# Tuning a minibinder against a DUF488 protein

The target is a DUF488 family protein from Exercitatus varius, or possibly one domain of it. Its site is mostly helical, mixing hydrophobic side chains with charged and polar ones.

Target sequence: MFKVQRIYDFNPTEQDCAVFVDRLYPRGVTKEKFARCRWLKEVCPSSELRKFYHENPQTNYPEFVRLYRLELGNDPQQQGLAMLKQLEKSRSQVTLLTAVKDVEHSHIPVLLQTLADFTE

Starting binder: QNFFAMDEETFEEAEELFSNYRYEEFEDLLKAYLKLLRKAGGNPKLRRRATKLFRKMLKDYREMKRLMREYKRKKQQ

The two are predicted to dock like this:
């Protein structure tokens, strides 16, 4: 099962498998803390799509969601999704870490729905 | 350089350039689509045209990538 948590609330001593799923290094997180999780950029929105969203987040979010779903259909992204599903099978819980404040208006809901629908 | 001439590209001109170019990298395809979408602005008819064209171009891009993978795999045999 997947759980979402902000990396700033992440406790490195937990037994959970943790995967950071933002494209950019999280501001203010030490190298030692960040070393306690895996960084999986393949499932993150592309740099071009991130730039588009941030130009006008309120206006661009619906199109960002649609385009991110399409990006996740490409081969490199499919390989990253398969890795997350394999971790889910081998672990009781996989924690998806993000630096995003407004999780509900981010890439995270799209990633979660895509993982839920993912067929190997 | 003519500053106003650089701002005169229309949706239809961008649409034609987008449709006629063969994209080998996804990020270039996406960048070109987003340029077209920005030119559509808030016009829902133009946005639907841009989205429809992007889906067609994306389908062609993915088929090309699939064929390239298949070719490379056969050469390694």
């Amino acid at each position: 099962m997947f759980k979402v948590q902000r990396i700033y609330d992440f406790n490195p001593t937990e037994q959970d498998c943790a995967v950071f799923v933002d494209r950019l290094y999280p501001r203010g997180v030490t190298k030692e803390k960040f070393a306690r999780c895996r960084w999986l950029k393949e499932v993150c929105p592309s740099s071009e799509l991130r730039k588009f969203y941030h130009e006008n987040p309120q206006t661009n979010y619906p199109e960002f969601v649609r385009l991110y779903r399409l990006e996740l259909g490409n081969d490199p992204q499919q390989q990253g999704l398969a890795m997350l599903k394999q971790l889910e099978k081998s672990r009781s819980q996989v924690t998806l870490l993000t630096a995003v404040k407004d999780v509900e208006h981010s890439h995270i809901p799209v990633l979660l729905q895509t993982l839920a629908d993912f067929t190997e | 350089q003519n500053f106003f001439a650089m701002d005169e590209e229309t949706f239809e001109e961008a649409e034609e350039l987008f449709s006629n170019y063969r994209y080998e990298e996804f990020e270039d395809l996406l960048k070109a689509y987003l340029k077209l979408l920005r030119k559509a602005g808030g016009n829902p008819k133009l946005r639907r045209r841009a989205t429809k064209l992007f889906r067609k171009m994306l389908k062609d891009y993915r088929e090309m990538k699939r064929l390239m993978r298949e070719y490379k795999r056969k050469k390694q045999q």

The 77-residue binder faces the site with its second and third helices. All structures and effects here come from computation, and none has been measured. Every mutation is in the binder, and each design is compared with the reference, the best design so far.

## 1. Position 34

What does valine in place of Leu34, on the second helix, do?

Prediction: The mutation is predicted to be harmful. Both residues rest against the target's Phe52, but the shorter, branched valine may fill the space less well and is less suited to a helix.

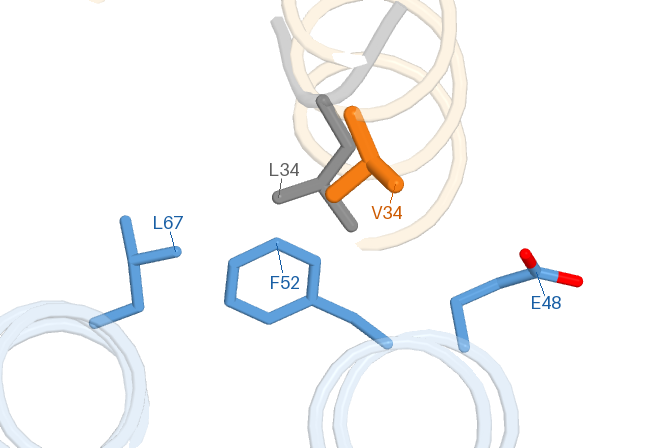
Valine in place of Leu34 near the target's Glu48, Phe52 and Leu67, with the old side chain gray, the new orange and target residues blue. Each close-up shows one of several predicted models, with close polar atoms joined by dashes; the text counts only contacts that most of the models share.

## 2. Position 55

What about aspartate in place of Arg55, on the third helix?

Prediction: This is predicted to be very helpful. Arg55 sits close to the target's Arg66, like charge against like, whereas aspartate forms a salt bridge with it. Turning repulsion into attraction probably explains the gain. Elsewhere, the binder's Leu34 now reaches the target's Glu48, while its Arg62 lets go of the target's Gly73 and Asn74. This design becomes the reference.

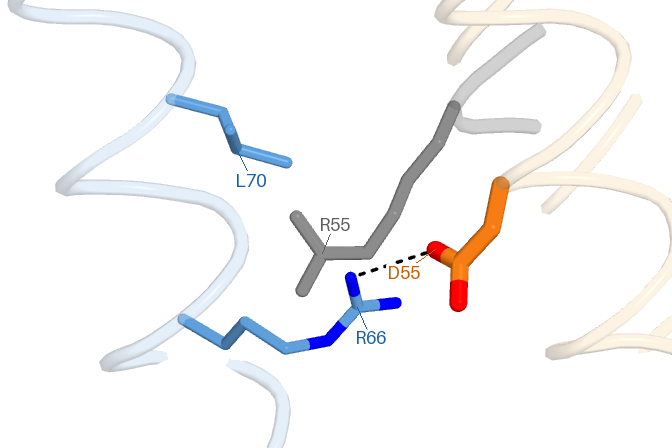
Aspartate in place of Arg55, with the target's Arg66 and Leu70.

## 3. Positions 33, 37, 38 and 47

How does the binder fare with arginine in place of Tyr33, valine of Leu37, proline of Arg38 and glutamate of Arg47?

Prediction: The set is predicted to be very harmful, leaving no reliable binding position. In the reference, Tyr33 hydrogen-bonds to the target's Glu63, Leu37 leans on its Phe52, and Arg38 pairs with its Glu55. Proline may also distort the helix.

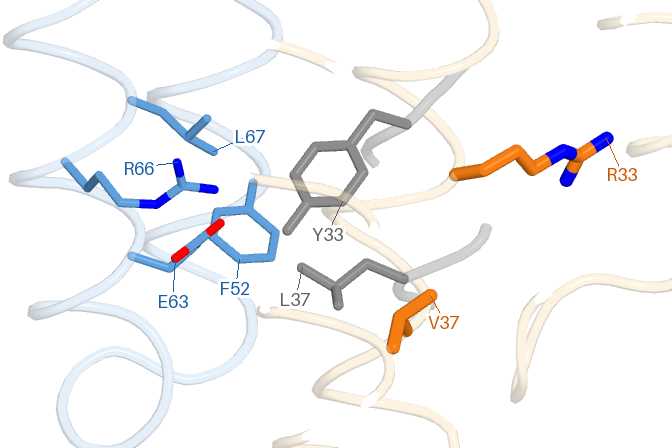
Arginine in place of Tyr33 and valine of Leu37, overlaid on the reference pose near the target's Phe52, Glu63, Arg66 and Leu67.

## 4. Positions 2, 22, 55 and 68

What follows from glutamine in place of Asn2, proline of Arg22, arginine of Asp55 and glutamate of Met68?

Prediction: Together they are predicted to be very harmful. Positions 2, 22 and 68 make no lasting target contact before or after. Arg55 only grazes the target's Arg66, so the lost salt bridge is the likely cause, as design 2 suggests.

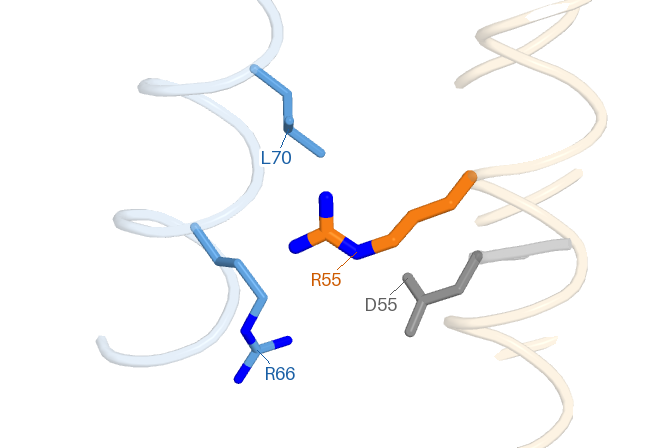
Arginine in place of Asp55, with the target's Arg66 and Leu70.

## 5. Position 42

Does asparagine in place of Gly42 matter?

Prediction: It is predicted to be harmless, with no real gain. Neither residue keeps contact with the target from this loop, and the reference stays.

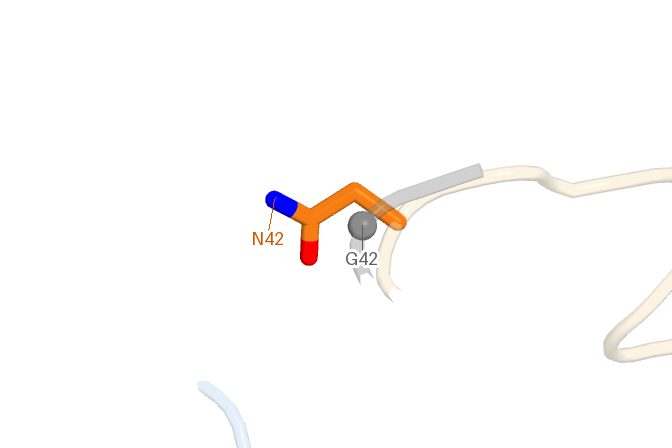
Asparagine in place of Gly42, with no target residue close enough to draw.

## 6. Positions 33, 35, 51 and 58

What comes of histidine in place of Tyr33, arginine of Lys35, glutamine of Thr51 and tyrosine of Leu58?

Prediction: The combination is predicted to be helpful. Thr51 only brushes the target, but the longer glutamine lies against the target's Glu63 and hydrogen-bonds to it. His33 keeps tyrosine's contacts with the target's Glu63 and Leu67, Tyr58 keeps leucine's with Leu70, and position 35 stays out of contact. The binder's Arg47 also gains a hydrogen bond to the target's Asn60.

The added polar contacts may explain the gain, though no single mutation can be credited. All four carry forward in the new reference.

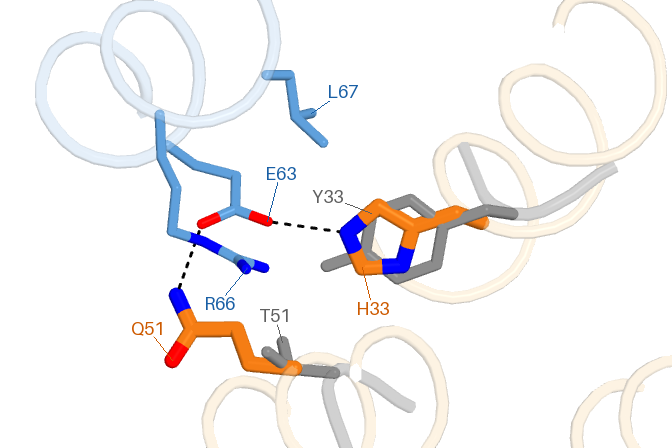
Histidine in place of Tyr33 and glutamine of Thr51, with the target's Glu63, Arg66 and Leu67.

## 7. Position 47

What happens with serine in place of Arg47, on the third helix?

Prediction: This mutation is predicted to be very harmful, and the binder has no dependable placement. Serine is probably too short to reach the target's Asn60. Earlier references dock without that hydrogen bond, however, so its loss is an incomplete explanation.

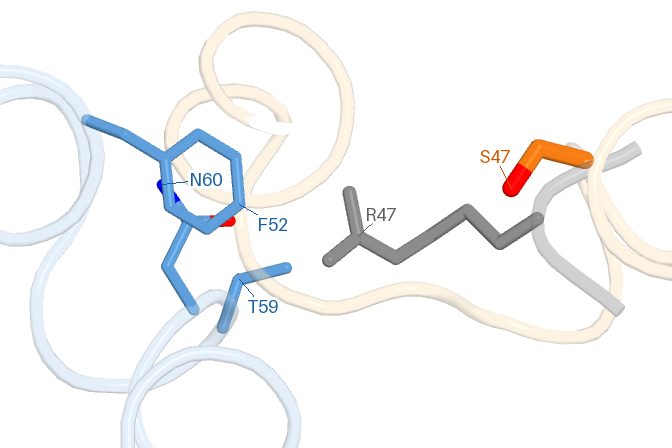
Serine in place of Arg47, overlaid on the reference pose near the target's Phe52, Thr59 and Asn60.

## 8. Positions 30, 38, 47 and 54

What of isoleucine in place of Leu30, aspartate of Arg38, asparagine of Arg47 and lysine of Phe54?

Prediction: These are predicted to be very harmful, and docking becomes uncertain. Asp38 would face the target's Glu55 with like charge, and Lys54 would bring charge to where phenylalanine covers the target's Leu67 and Leu70.

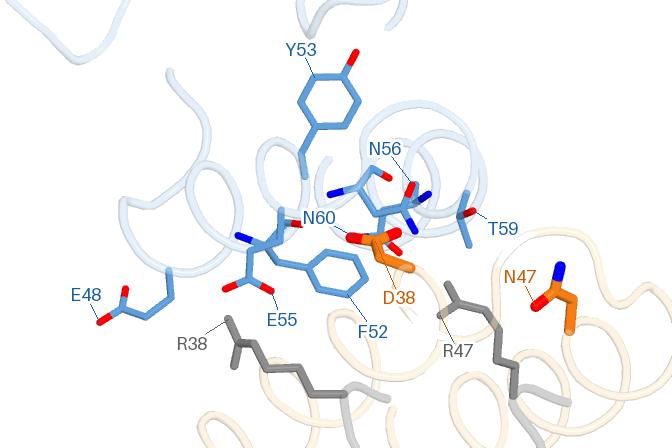
Aspartate in place of Arg38 and asparagine of Arg47, overlaid on the reference pose near the target's Phe52, Glu55 and Asn60.

## 9. Positions 34, 37, 38 and 55

How do phenylalanine in place of Leu34, glutamine of Leu37, lysine of Arg38 and serine of Asp55 fare?

Prediction: The group is predicted to be very harmful, with no convincing complex. Serine cannot form the salt bridge to the target's Arg66, and glutamine is a polar substitute for the leucine against its Phe52. Either could contribute.

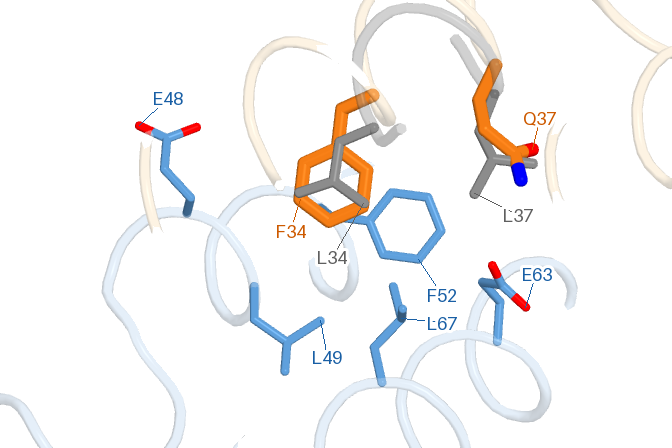
Phenylalanine in place of Leu34 and glutamine of Leu37, near the target's Phe52, Glu63 and Leu67.

## 10. Positions 27, 34, 47 and 58

What results from aspartate in place of Glu27, methionine of Leu34, glutamate of Arg47 and leucine of Tyr58?

Prediction: This design is predicted to be very harmful to binding, which has no clear geometry. Leu58 serves in earlier references and Glu27 has no lasting contact. Suspicion falls more on losing Arg47, the partner of the target's Asn60, which is costly even alone.

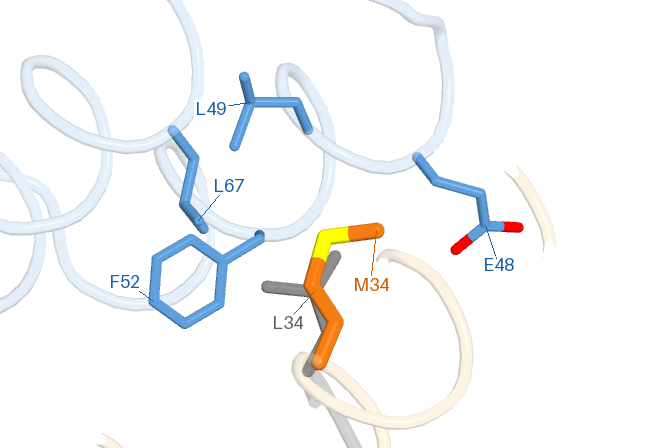
Methionine in place of Leu34, with the target's Glu48, Leu49, Phe52 and Leu67.

## 11. Positions 26, 27, 34 and 38

What about methionine in place of Phe26, leucine of Glu27, asparagine of Leu34 and glutamate of Arg38?

Prediction: Jointly they are predicted to be very harmful, and no trustworthy pose emerges. Asparagine would weaken hydrophobic packing with the target's Phe52, while glutamate would repel its Glu55, which Arg38 attracts.

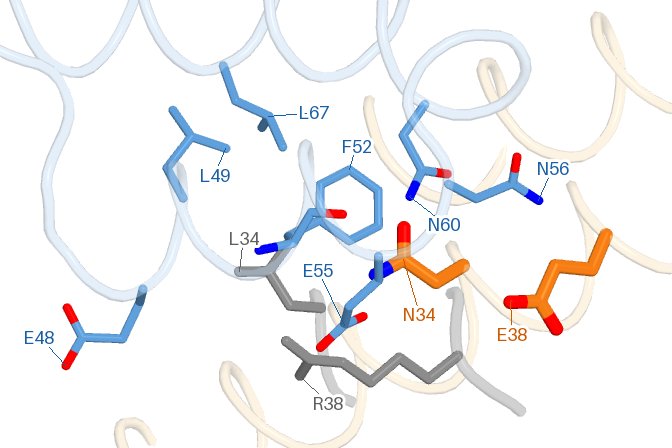
Asparagine in place of Leu34 and glutamate of Arg38, overlaid on the reference pose near the target's Glu48, Phe52 and Glu55.

## 12. Positions 31, 33, 47 and 54

What is the effect of aspartate in place of Lys31, asparagine of His33, and leucine of both Arg47 and Phe54?

Prediction: The effect is predicted to be very harmful, leaving the binder's position unresolved. Asp31 would put negative charge where lysine lies against the target's Glu48, and Leu47 cannot make arginine's hydrogen bond to its Asn60.

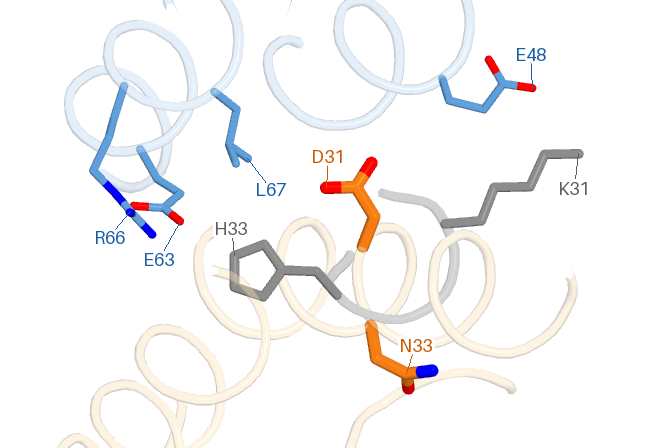
Asparagine in place of His33 and aspartate of Lys31, overlaid on the reference pose near the target's Glu48, Glu63 and Leu67.

## 13. Position 34

How does tyrosine in place of Leu34 fare?

Prediction: Tyrosine is predicted to be very harmful. It keeps leucine's contacts with the target's Glu48 and Phe52 and adds Leu49 and Leu67, so lost contacts are not the explanation. Its hydroxyl may sit poorly among these largely hydrophobic neighbors.

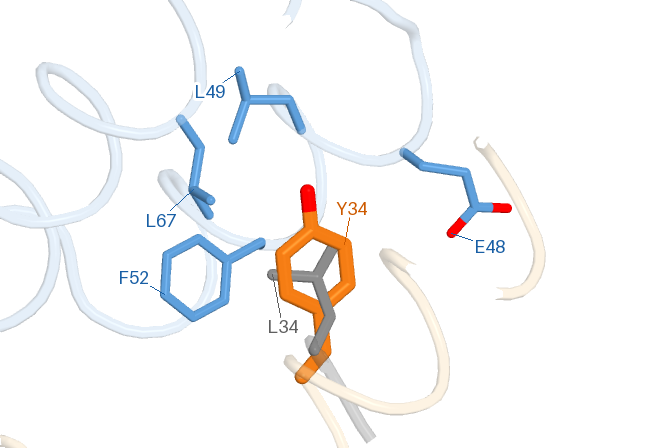
Tyrosine in place of Leu34, with the target's Glu48, Leu49, Phe52 and Leu67.

## 14. Positions 37, 47, 54 and 58

What do lysine in place of both Leu37 and Arg47, leucine of Phe54 and aspartate of Tyr58 do?

Prediction: They are predicted to be very harmful, with no settled binding mode. Lys37 and Asp58 would bring charges to the target's Phe52 and Leu70, probably a poor trade for hydrophobic cover.

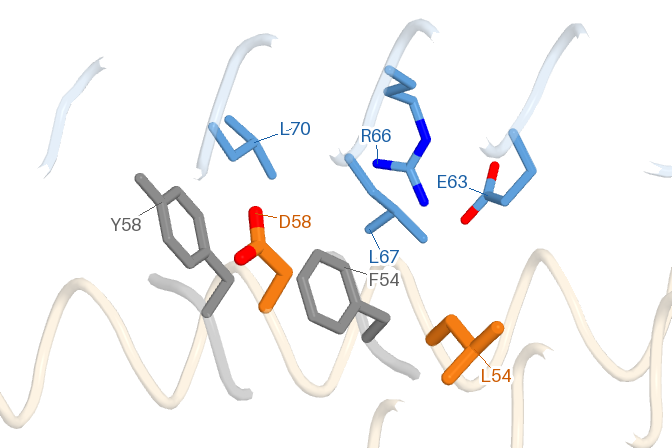
Leucine in place of Phe54 and aspartate of Tyr58, overlaid on the reference pose near the target's Leu67 and Leu70.

## 15. Positions 26, 27, 30 and 37

What comes of tyrosine in place of Phe26, leucine of Glu27, alanine of Leu30 and valine of Leu37?

Prediction: This set is predicted to be very harmful, and the binder cannot be placed reliably. Smaller side chains at 30 and 37 may leave gaps over the target's Leu67 and Phe52, where the leucines rest.

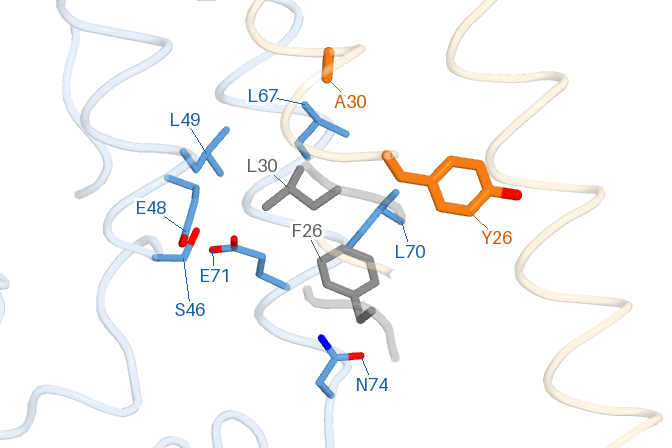
Tyrosine in place of Phe26 and alanine of Leu30, overlaid on the reference pose near the target's Leu67, Leu70, Glu71 and Asn74.

## 16. Position 34

And phenylalanine in place of Leu34, on its own?

Prediction: The swap is predicted to be harmless but no better, so the reference stays. The ring touches the same target residues as tyrosine, which points to the hydroxyl as the trouble in design 13.

The wider packing may be offset elsewhere. The binder's Glu27 gains contacts with the target's Ser46 and Glu48, but its Phe26, Leu37 and Arg47 lose the target's Leu70, Glu63 and Asn60, respectively. That last bond therefore seems dispensable, even though arginine matters at 47.

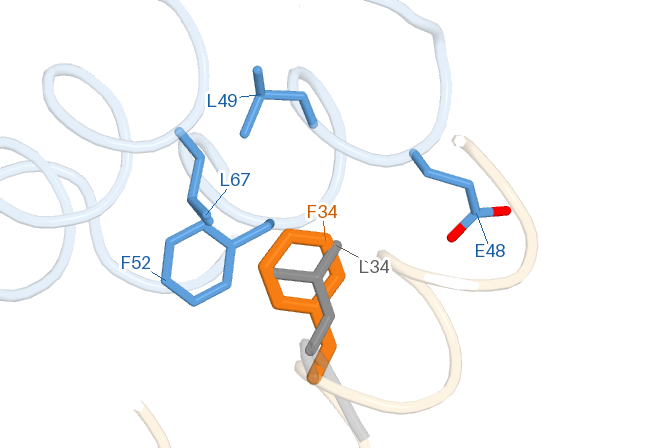
Phenylalanine in place of Leu34, with the target's Glu48, Leu49, Phe52 and Leu67.

## 17. Positions 27, 31, 33 and 38

What happens with serine in place of Glu27, proline of Lys31, lysine of His33 and glutamine of Arg38?

Prediction: These mutations are predicted to be very harmful, leaving the docking in doubt. Proline may kink the second helix, and neutral glutamine gives up the salt bridge to the target's Glu55.

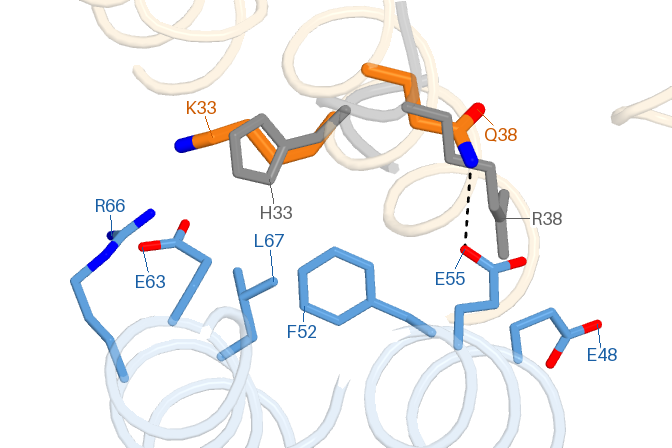
Lysine in place of His33 and glutamine of Arg38, near the target's Glu55, Glu63 and Leu67.

## 18. Positions 26, 33, 38 and 51

What about glutamine in place of both Phe26 and Arg38, tryptophan of His33 and asparagine of Gln51?

Prediction: The combination is predicted to be very harmful, with no credible pose. It removes the ring lying on the target's Leu70, Glu71 and Asn74, along with the charge paired with its Glu55. Bulkier Trp33 and shorter Asn51 may also disturb the hydrogen bonds to its Glu63.

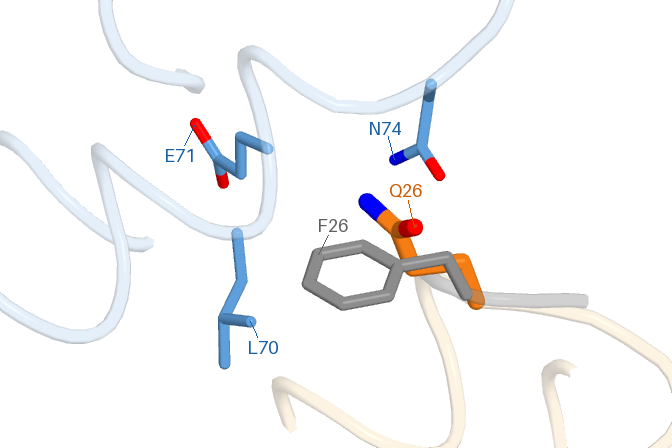
Glutamine in place of Phe26, with the target's Leu70, Glu71 and Asn74.

## 19. Position 42

What does asparagine in place of Gly42 do in the current reference?

Prediction: Again it is predicted to be harmless, without benefit. Unlike glycine, it skims the target's Asn56 and Thr59, apparently too lightly to matter.

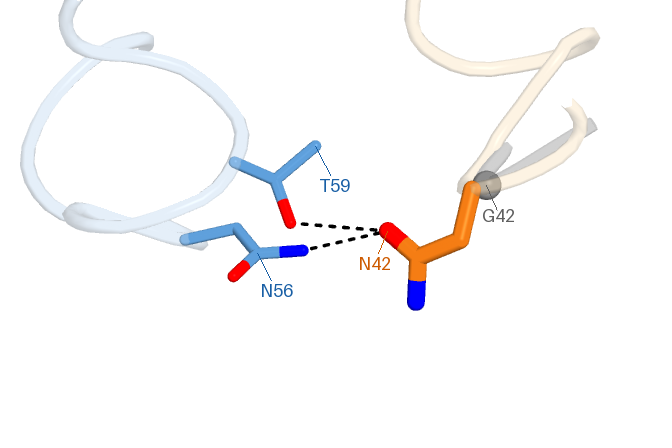
Asparagine in place of Gly42, with the target's Asn56 and Thr59.

## What this target wants

Design 6 is the best overall and is predicted to be far better than the start. It carries His33, Arg35, Gln51, Asp55 and Tyr58.

Final binder: QNFFAMDEETFEEAEELFSNYRYEEFEDLLKAHLRLLRKAGGNPKLRRRAQKLFDKMYKDYREMKRLMREYKRKKQQ

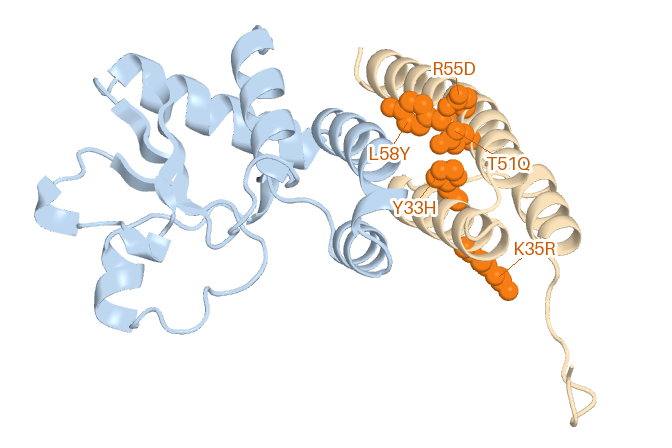
The final complex, with the target pale blue, the binder pale orange and side chains that differ from the start as orange spheres.

The predictions favor hydrophobic cover for the target's Phe52, Leu67 and Leu70, supplied by the binder's Phe26, Leu30, Leu34, Leu37, Phe54 and Tyr58. Position 34 takes leucine or phenylalanine, but does worse with valine and much worse with tyrosine.

Around that patch they favor complementary polar groups, most clearly aspartate at 55 opposite the target's Arg66, and arginine at 47 near its Asn60. The modelled interface also pairs the binder's Arg38 with the target's Glu55, Arg69 with Asp75, Lys31 with Glu48, and His33 and Gln51 with Glu63, though none of these is tested alone.

The predictions argue against positive charge at 55 and serine at 47. On the weaker evidence of combined mutations, they also discourage acids at 31 or 38, prolines in the second helix, and small or charged residues over the hydrophobic patch.